A binder for this site on an Agenet domain-containing protein from Mesangiospermae faced a mixed chemical problem. Aromatic and aliphatic side chains offered surface to bury, but they lay among acidic residues and backbone groups, which give up their water at a cost unless a polar partner replaces it. All structures and binding outcomes here were computer predictions, not measurements.

Target sequence: MVFRRGDQVEVSSKEDGFAGSYFPATVVSELTKEEYIVQYMTLLKEDKSGPLREIVAPDEIRPVPPEIPATGFNLRDRVDAFANDGWWVGKITGKIGAKYFVRFQSTGDEGAYSLSDLRVHQEYVNGKWVPS

Starting nanobody: QVQLVESGGGLVRPGGSLRLSCAASGSTSSIFSMGWYRQAPGKQRELVARIGRNGTPSYADSVKGRFTISRDNAKNAVYLQMNSLKPEDTAVYYCNALTLSGYKASYWGQGTQVTVSS

A model of the two together, with the target as the first chain:
């Protein structure tokens, strides 16, 4: 897997509670040890002076998933919901009006999301996108 | 930085109850999720219960119906009411908090021992 300066990517975390979360970022540079410096699109520095930058390992970075158009979701569909500055995998647990209820895999909480805050969940395995 | 302090552990007989408390201090406005994990001797640490900002709880299957997590946002505290305790609930219980301010981070308390024995 090779990324270049300016590539749009998503960054994961190995911290407990962050499994299945991905945060949008841009590659700033490639380091010589297969690591990348990324700049987050949503996360800020602790003092909020500007966007957060991190050095990330090869297993913490992936391309942005291809867009898969969706006009709606069904009960138990796996989705990503945009919440807490990133994409978090969960399952559809219901719908009331235009809002979908999503129970998150990593945190177990449930929230209500419009279609525009949801996307089809995809897994990135061995350099390829696969349906979940 | 977030600091977490647990209390309420102890020795109890099977079928008994305990209430664990965890108070957060420091940069608490950045916390979006709090929870309890436990680790028994020789086992990996496992999630017990978790609660987000909206107050919807989640539980491990092994504790559903017996344990209740709750959160007091004004006090930045989370509680675990443990009823119908079994010997297999014996473990060190750890409070956990997840934050996003400055970086993705997971903070842990020191742990409190819960022992269920006749």
């Amino acid at each position: 897997m090779v990324f270049r300066r300016g590539d749009q990517v998503e960054v994961s975390s190995k911290e407990d509670g962050f499994a299945g979360s991905y945060f949008p970022a841009t590659v700033v540079s490639e380091l010589t040890k297969e690591e990348y410096i990324v700049q987050y699109m949503t996360l800020l520095k602790e003092d909020k002076s500007g966007p957060l930058r991190e050095i990330v390992a090869p297993d913490e970075i992936r391309p942005v998933p291809p867009e898969i158009p969706a006009t709606g979701f069904n009960l138990r569909d796996r989705v990503d919901a945009f919440a807490n500055d990133g994409w978090w995998v969960g399952k559809i647990t219901g719908k009331i009006g235009a809002k979908y209820f999503v129970r998150f895999q990593s945190t177990g909480d449930e929230g209500a999301y419009s279609l525009s805050d949801l996307r089809v969940h995809q897994e990135y395995v061995n350099g390829k996108w696969v349906p979940s | 930085q977030v600091q977490l302090v647990e209390s309420g552990g102890g020795l109890v007989r099977p079928g008994g109850s305990l209430r664990l408390s965890c108070a957060a201090s420091g940069s608490t406005s950045s916390i979006f999720s709090m929870g309890w994990y436990r680790q028994a001797p020789g086992k990996q640490r496992e999630l017990v219960a978790r609660i987000g900002r909206n107050g919807t709880p989640s539980y491990a299957d092994s504790v559903k119906g017996r344990f209740t997590i709750s959160r007091d946002n004004a006090k930045n505290a989370v509680y675990l009411q443990m009823n119908s305790l079994k010997p297999e609930d014996t473990a060190v219980y750890y409070c956990n908090a997840l934050t996003l301010s400055g970086y993705k981070a997971s903070y842990w308390g020191q742990g409190t021992q819960v022992t269920v024995s006749s």

Numbering ran sequentially along each chain, not by an antibody scheme. Each trial edited the incumbent, the best binder so far, and was judged against it.

## Trial 1: F32M/Y103I

Binder Phe32 rested against target Phe18, Asn84 and Trp88, while binder Tyr103 grazed target Leu52 and Glu54. Replacing both rings was expected to hurt, and the starting design stayed. The variant could not be placed reliably. Flexible methionine may have suited the aromatic patch less well than a flat ring.

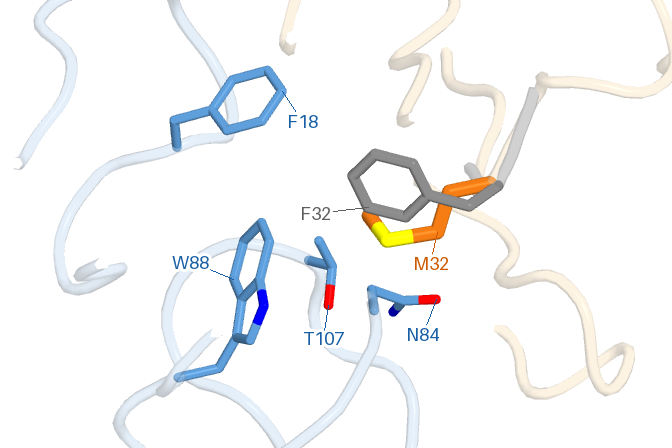
F32M is laid onto the earlier pose, with the old side chain gray, the new one orange, and target Phe18, Asn84 and Trp88 blue. These views use one predicted model apiece and draw its polar contacts as dashes; only those that persist from model to model count as bonds in the text.

## Trial 2: G52S/L100I

Binder Gly52 lay just within reach of target Asp109, and binder Leu100 nestled among target Phe18, Phe23, Leu43 and Asn84. These edits were expected to hurt and were dropped. No dependable binding mode emerged. Either a new side chain at 52 or branching nearer the backbone at 100 could have disturbed the fit.

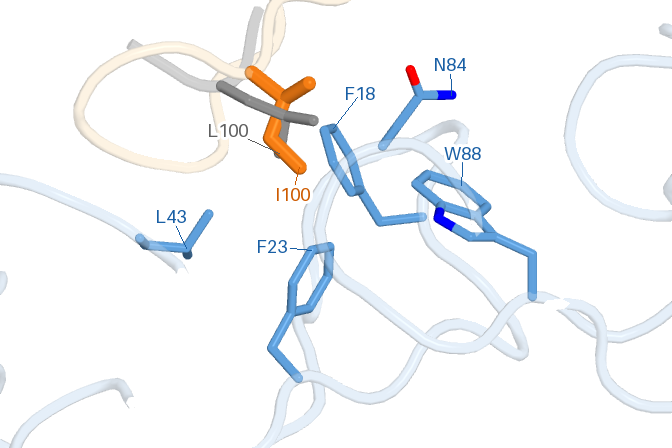
L100I is shown among target Phe18, Phe23, Leu43 and Asn84.

## Trial 3: G102N/K104S

In CDR3, Gly102 skimmed target Leu44, Lys45, Glu46 and Leu52. Binder Lys104 lay against target Ser13, Phe18, Phe23 and Leu43, hydrogen bonding to Tyr40 and the Ser12 backbone. Expected to hurt badly, the pair was discarded. Its geometry was uncertain, but serine probably could not reproduce lysine's long nonpolar stem and distant donor group.

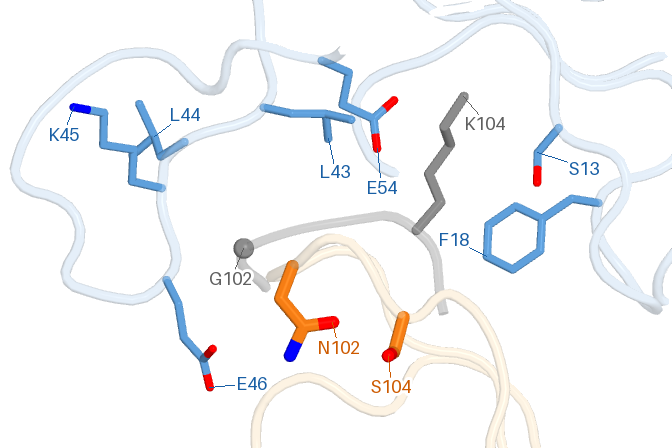
G102N/K104S is overlaid on the earlier pose near target Ser13, Phe18, Leu43 and Leu44.

## Trial 4: R53L/N54L

These CDR2 residues made only glancing contact, Arg53 with target Asn84 and Asn54 with target Glu110 and Gly111. The leucines were expected to hurt, so the incumbent remained. Without a trustworthy pose the cause was unclear, though this polar surface seemed to offer leucine little.

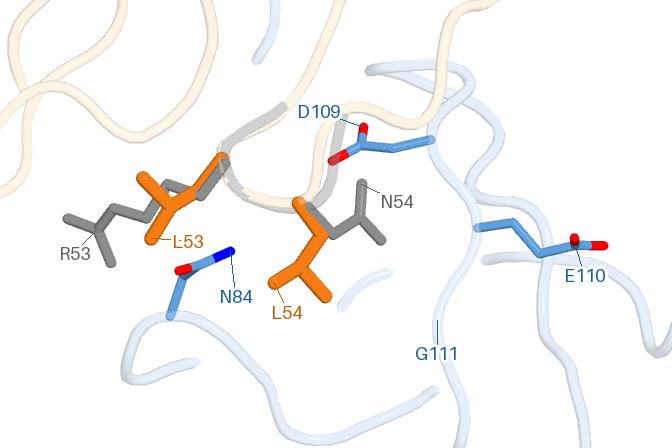
R53L/N54L is superimposed on the earlier pose beside target Asn84, Glu110 and Gly111.

## Trial 5: Y103V/K104R

Binder Tyr103 brushed target Leu52 and Glu54, while binder Lys104 occupied the pocket around target Phe18, Phe23 and Tyr40. This combination was expected to help and became the incumbent.

Arg104 kept the packing and the Tyr40 hydrogen bond, leaned on Tyr40 as well, and formed a salt bridge with target Glu54. Its longer reach and broad guanidinium group plausibly suited an aromatic pocket with an acidic edge. Val103 had no lasting contact, and both the bond to target Ser12 and binder Trp108's contact with target Asp16 lapsed.

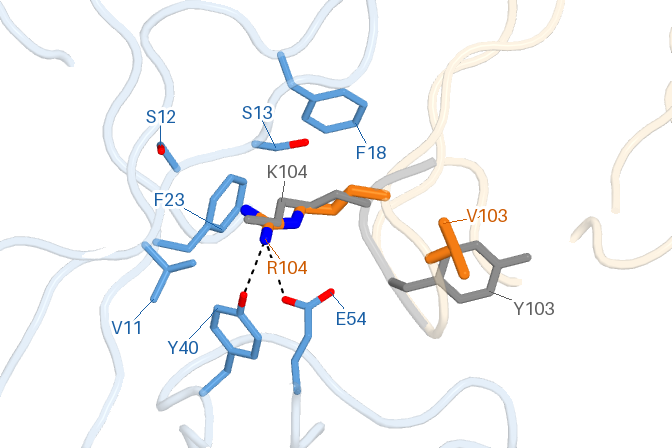
Y103V/K104R appears with target Phe18, Phe23, Tyr40 and Glu54.

## Trial 6: R50D/R53P

Binder Arg50 lay against target Thr107 and Asp109, whereas binder Arg53 had no consistent partner. The edits were expected to hurt severely and were rejected. No reliable complex was predicted. Aspartate may have been repelled by Asp109, and proline may have strained CDR2.

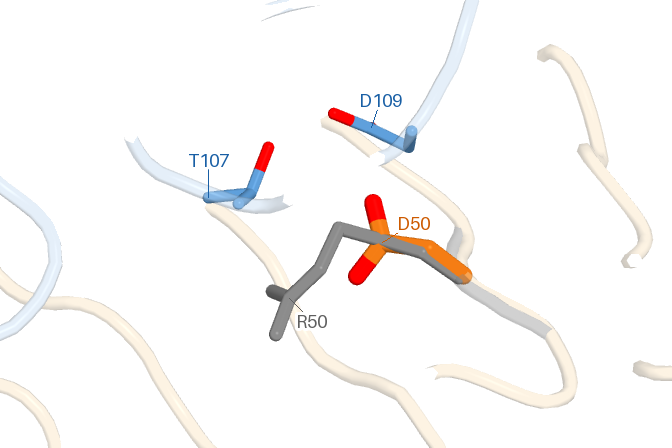
R50D is laid onto the earlier pose beside target Thr107 and Asp109.

## Trial 7: V103R/A105S

Binder Val103 lacked a steady contact, and binder Ala105 lightly touched target Glu15 and Phe18. Together the edits were expected to help, and both were carried forward. Ser105 kept the same light contacts, and the binder's new Arg103 only just reached target Glu54. Charge attraction may have contributed, but the contacts explained little.

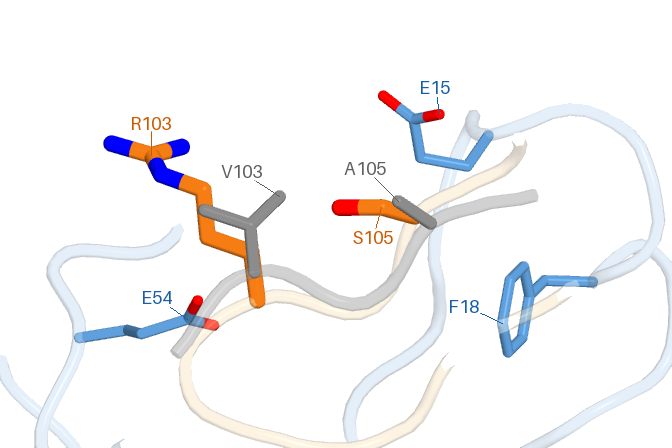
V103R/A105S is drawn with target Glu15, Phe18 and Glu54.

## Trial 8: S101T/S106K

Binder Ser101 grazed target Glu46. Binder Ser106 rested on target Asp16 and hydrogen bonded through its backbone to target Glu15. The variant was set aside, its edits expected to hurt greatly.

Thr101 packed against Glu46 and Lys106 formed a salt bridge with Asp16, but the Glu15 bond vanished. Binder Leu100 also left target Phe18, and binder Arg104 lost its packing on target Tyr40 and a bond to the target's Val11 backbone. These losses apparently outweighed the new charge pair.

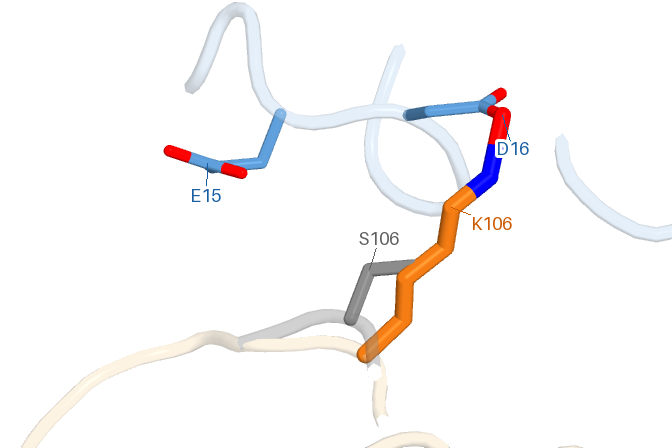
S106K is shown beside target Glu15 and Asp16.

## Trial 9: R50Y/S58R

Binder Arg50 and Ser58 sat against target Thr107 and Gly108 respectively, each hydrogen bonding to its partner's backbone. Exchanging them was expected to hurt substantially, and neither edit survived. The pose was unresolved. Both replacements may have been poorly shaped to preserve those bonds.

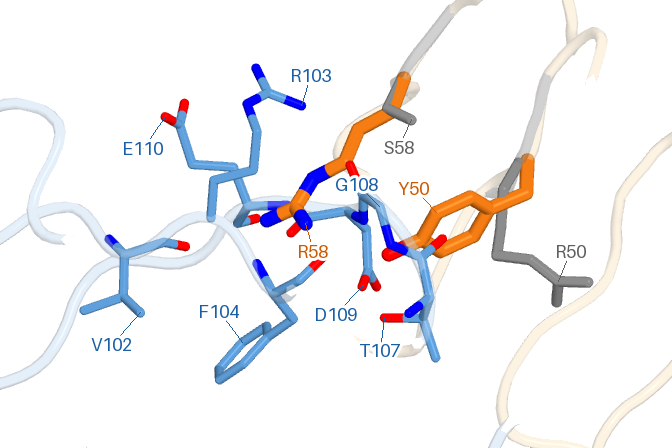
R50Y/S58R is overlaid on the earlier pose near target Arg103, Thr107, Gly108 and Asp109.

## Trial 10: T56N/R104F

Binder Thr56 leaned on target Glu110, while binder Arg104 filled its pocket and bonded to target Val11, Tyr40 and Glu54. The incumbent stood, since this pair was expected to hurt badly. No convincing pose resulted. Phenylalanine could supply neither the side-chain hydrogen bonds nor the charge, a likely cause despite the aromatic surroundings.

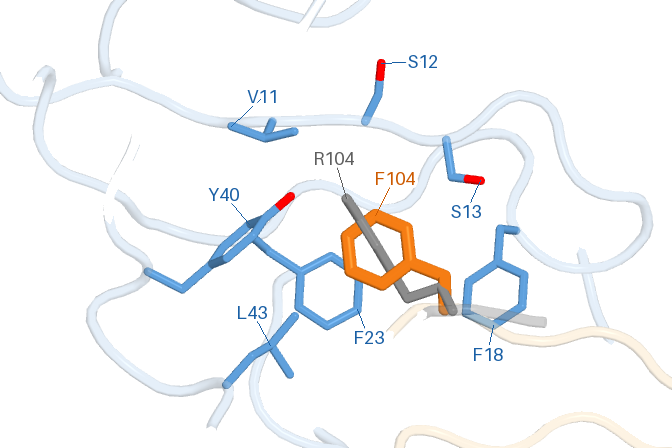
R104F appears among target Val11, Phe18, Phe23 and Tyr40.

## Trial 11: N54S/S105G/S106N

Binder Asn54 skimmed target Glu110 and Gly111, binder Ser105 brushed target Glu15 and Phe18, and binder Ser106 engaged target Glu15 and Asp16. The set was expected to hurt and was not kept.

Ser54 and Asn106 hydrogen bonded to the backbones of Glu110 and Asp16 respectively. However, the Glu15 bond disappeared, as did binder Leu100's packing on Phe18. Glycine may have loosened CDR3.

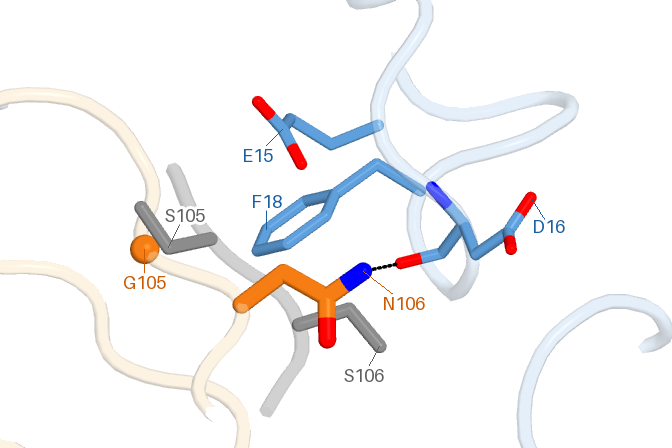
S105G/S106N is drawn with target Glu15, Asp16 and Phe18.

## Trial 12: R104L/S105Y

Binder Arg104 spanned the target's aromatic pocket to reach Glu54, and binder Ser105 sat loosely by target Glu15 and Phe18. These replacements were expected to hurt severely and went no further. Their placement was uncertain. Like serine and phenylalanine before it, leucine lacked a long cationic side chain, although tyrosine's bulk could also have interfered.

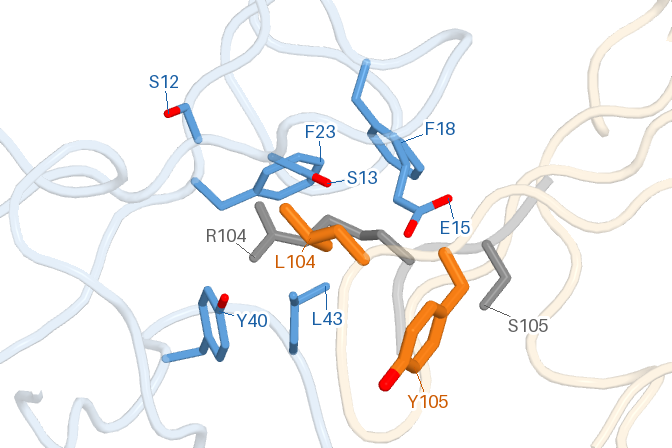
R104L/S105Y is shown with target Glu15, Phe18, Phe23 and Tyr40.

## Trial 13: S58D/T99I/S101Y

Binder Ser58 bonded to the backbone of target Gly108, while binder Thr99 and Ser101 grazed target Phe18 and Glu46 respectively. In combination the edits were expected to hurt, leaving the incumbent in place.

Asp58 formed a salt bridge with target Arg103, Tyr101 lay against target Leu44 and Lys48, and Ile99 remained peripheral. Losing the Gly108 bond and binder Leu100's contact with Phe18 may have cost more than these additions returned.

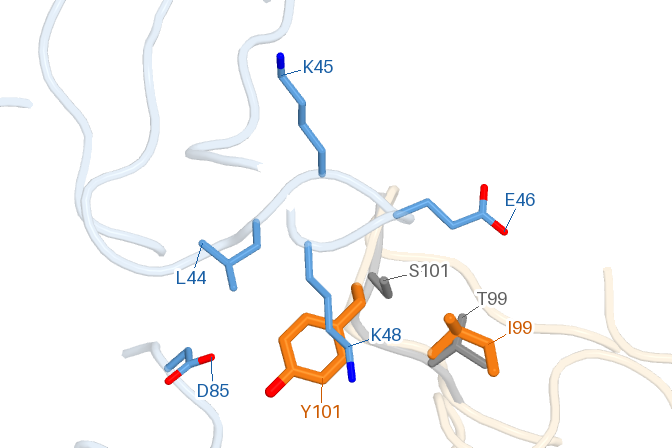
T99I/S101Y appears near target Leu44, Glu46, Lys48 and Asp85.

## Trial 14: T56I/T99S/L100T

Binder Thr56 contacted target Glu110, binder Thr99 brushed target Phe18, and binder Leu100 pressed against target Phe18, Phe23 and Asn84. Expected to help, these edits gave a new incumbent.

Thr100 packed against target Phe23 and Leu43 and hydrogen bonded to target Asp85, so its methyl and hydroxyl groups seemed to suit this mixed surface even without Phe18. Ile56 and Ser99 made only light contact. Elsewhere, binder Ser33 gained a hydrogen bond to target Asp109, and binder Leu98 and Ser106 settled against target Thr107 and Glu15 respectively. No edit could be credited alone.

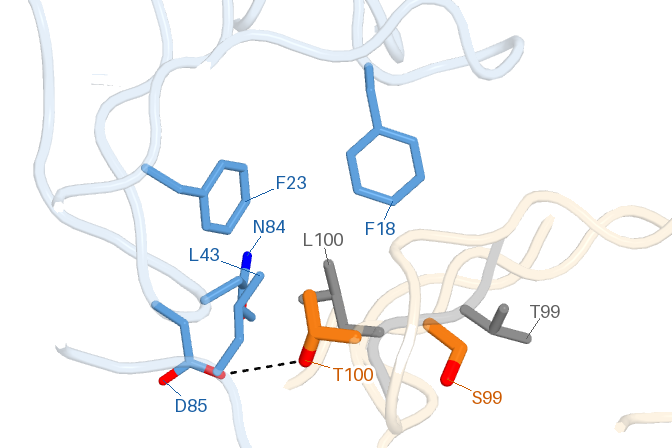
T99S/L100T is drawn among target Phe18, Phe23, Leu43 and Asp85.

## Trial 15: G52P/T100Y/R103S

Binder Gly52 bordered target Asp109, binder Thr100 bonded to target Asp85, and binder Arg103 now formed a salt bridge with target Glu54. Changing all three was expected to hurt greatly, and the variant was dropped. It had no credible pose. Proline's rigidity, tyrosine's size and the lost charge were all possible causes.

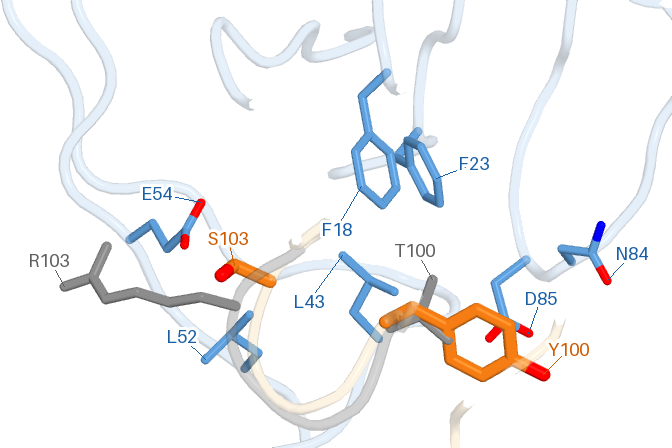
T100Y/R103S is laid onto the earlier pose near target Phe23, Leu43, Glu54 and Asp85.

## Trial 16: F32Y/S101A

Binder Phe32 sat against target Phe18, Asn84 and Trp88, and binder Ser101 skimmed target Glu46. The edits, though conservative, were expected to hurt badly and were rejected.

Tyr32 kept the same neighbors, Ala101 had no stable partner, and binder Ser29 gained a hydrogen bond to target Lys48. Yet binder Thr100 and Arg104 lost their respective bonds to target Asp85 and the target's Ser12 backbone, suggesting that CDR3 had shifted.

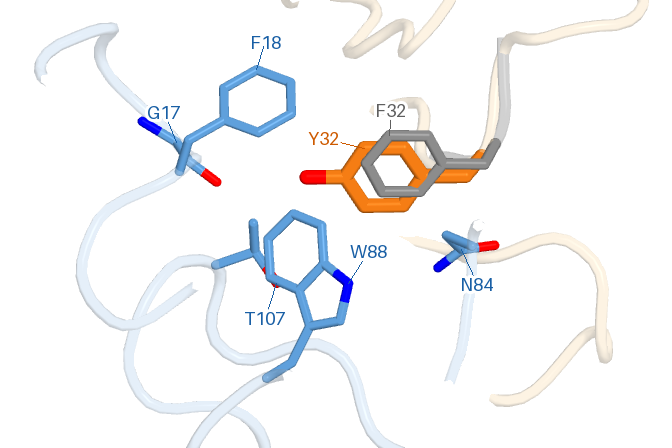
F32Y is shown beside target Phe18, Asn84 and Trp88.

## Trial 17: S33G/N54Q

Binder Ser33 hydrogen bonded to target Asp109, while binder Asn54 lightly touched target Glu110, Gly111 and Ala112. This pair was expected to help and was retained.

Gln54 packed against Gly111 and bonded to the Ala112 backbone, plausibly thanks to its extra methylene. That may have offset the lost Ser33 bond and a new like-charge approach between binder Lys64 and target Arg103.

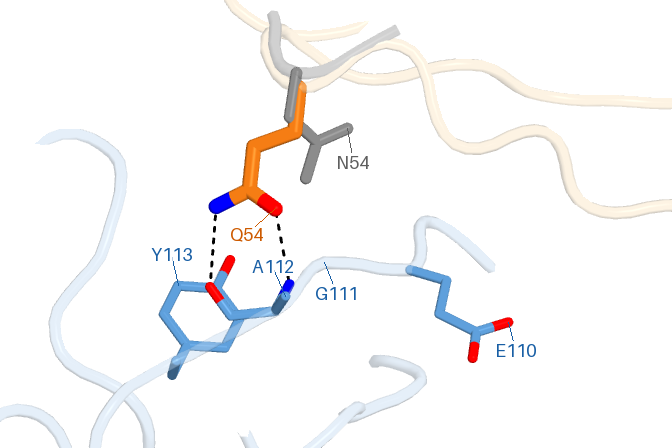
N54Q appears with target Glu110, Gly111, Ala112 and Tyr113.

## The resulting design

The best design carried S33G/N54Q/T56I/T99S/L100T/Y103R/K104R/A105S. Together these edits were expected to help greatly relative to the start, and the interface was predicted with confidence.

Final nanobody: QVQLVESGGGLVRPGGSLRLSCAASGSTSSIFGMGWYRQAPGKQRELVARIGRQGIPSYADSVKGRFTISRDNAKNAVYLQMNSLKPEDTAVYYCNALSTSGRRSSYWGQGTQVTVSS

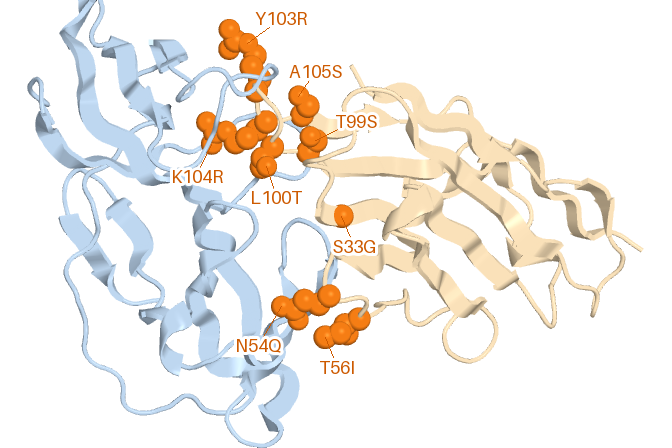
The final complex is shown with the target pale blue, the binder pale orange, and side chains differing from the start as orange spheres.

## What the target asked of a binder

The predictions favored a long cationic side chain at binder position 104, where arginine lay against target Phe18, Phe23 and Leu43 while bonding to Tyr40, Glu54 and the backbone of Val11 and Ser12. They also favored designs with a small hydroxyl-bearing residue at 100 for target Asp85, phenylalanine at 32 for target Phe18 and Trp88, and arginine at 103. Binder Leu98, never varied, also covered Phe18, and the backbones of binder Gly102 and Ser106 bonded to target Leu44 and Glu15.

Along the target stretch from Thr107 to Ala112, the preferred pattern was hydrogen bonding to backbone by binder Arg50, Gln54 and Ser58. Arg50 also paired with target Asp109, and binder Ile56 added nonpolar contact with target Phe101.

The predictions disfavored variants that removed the positive charge at binder 50 or 104, replaced binder Phe32, Gly52, Ser58, Ser101 or Ser106, or bought a salt bridge at the expense of existing backbone hydrogen bonds. Because edits always came in groups, each positional preference remained an inference.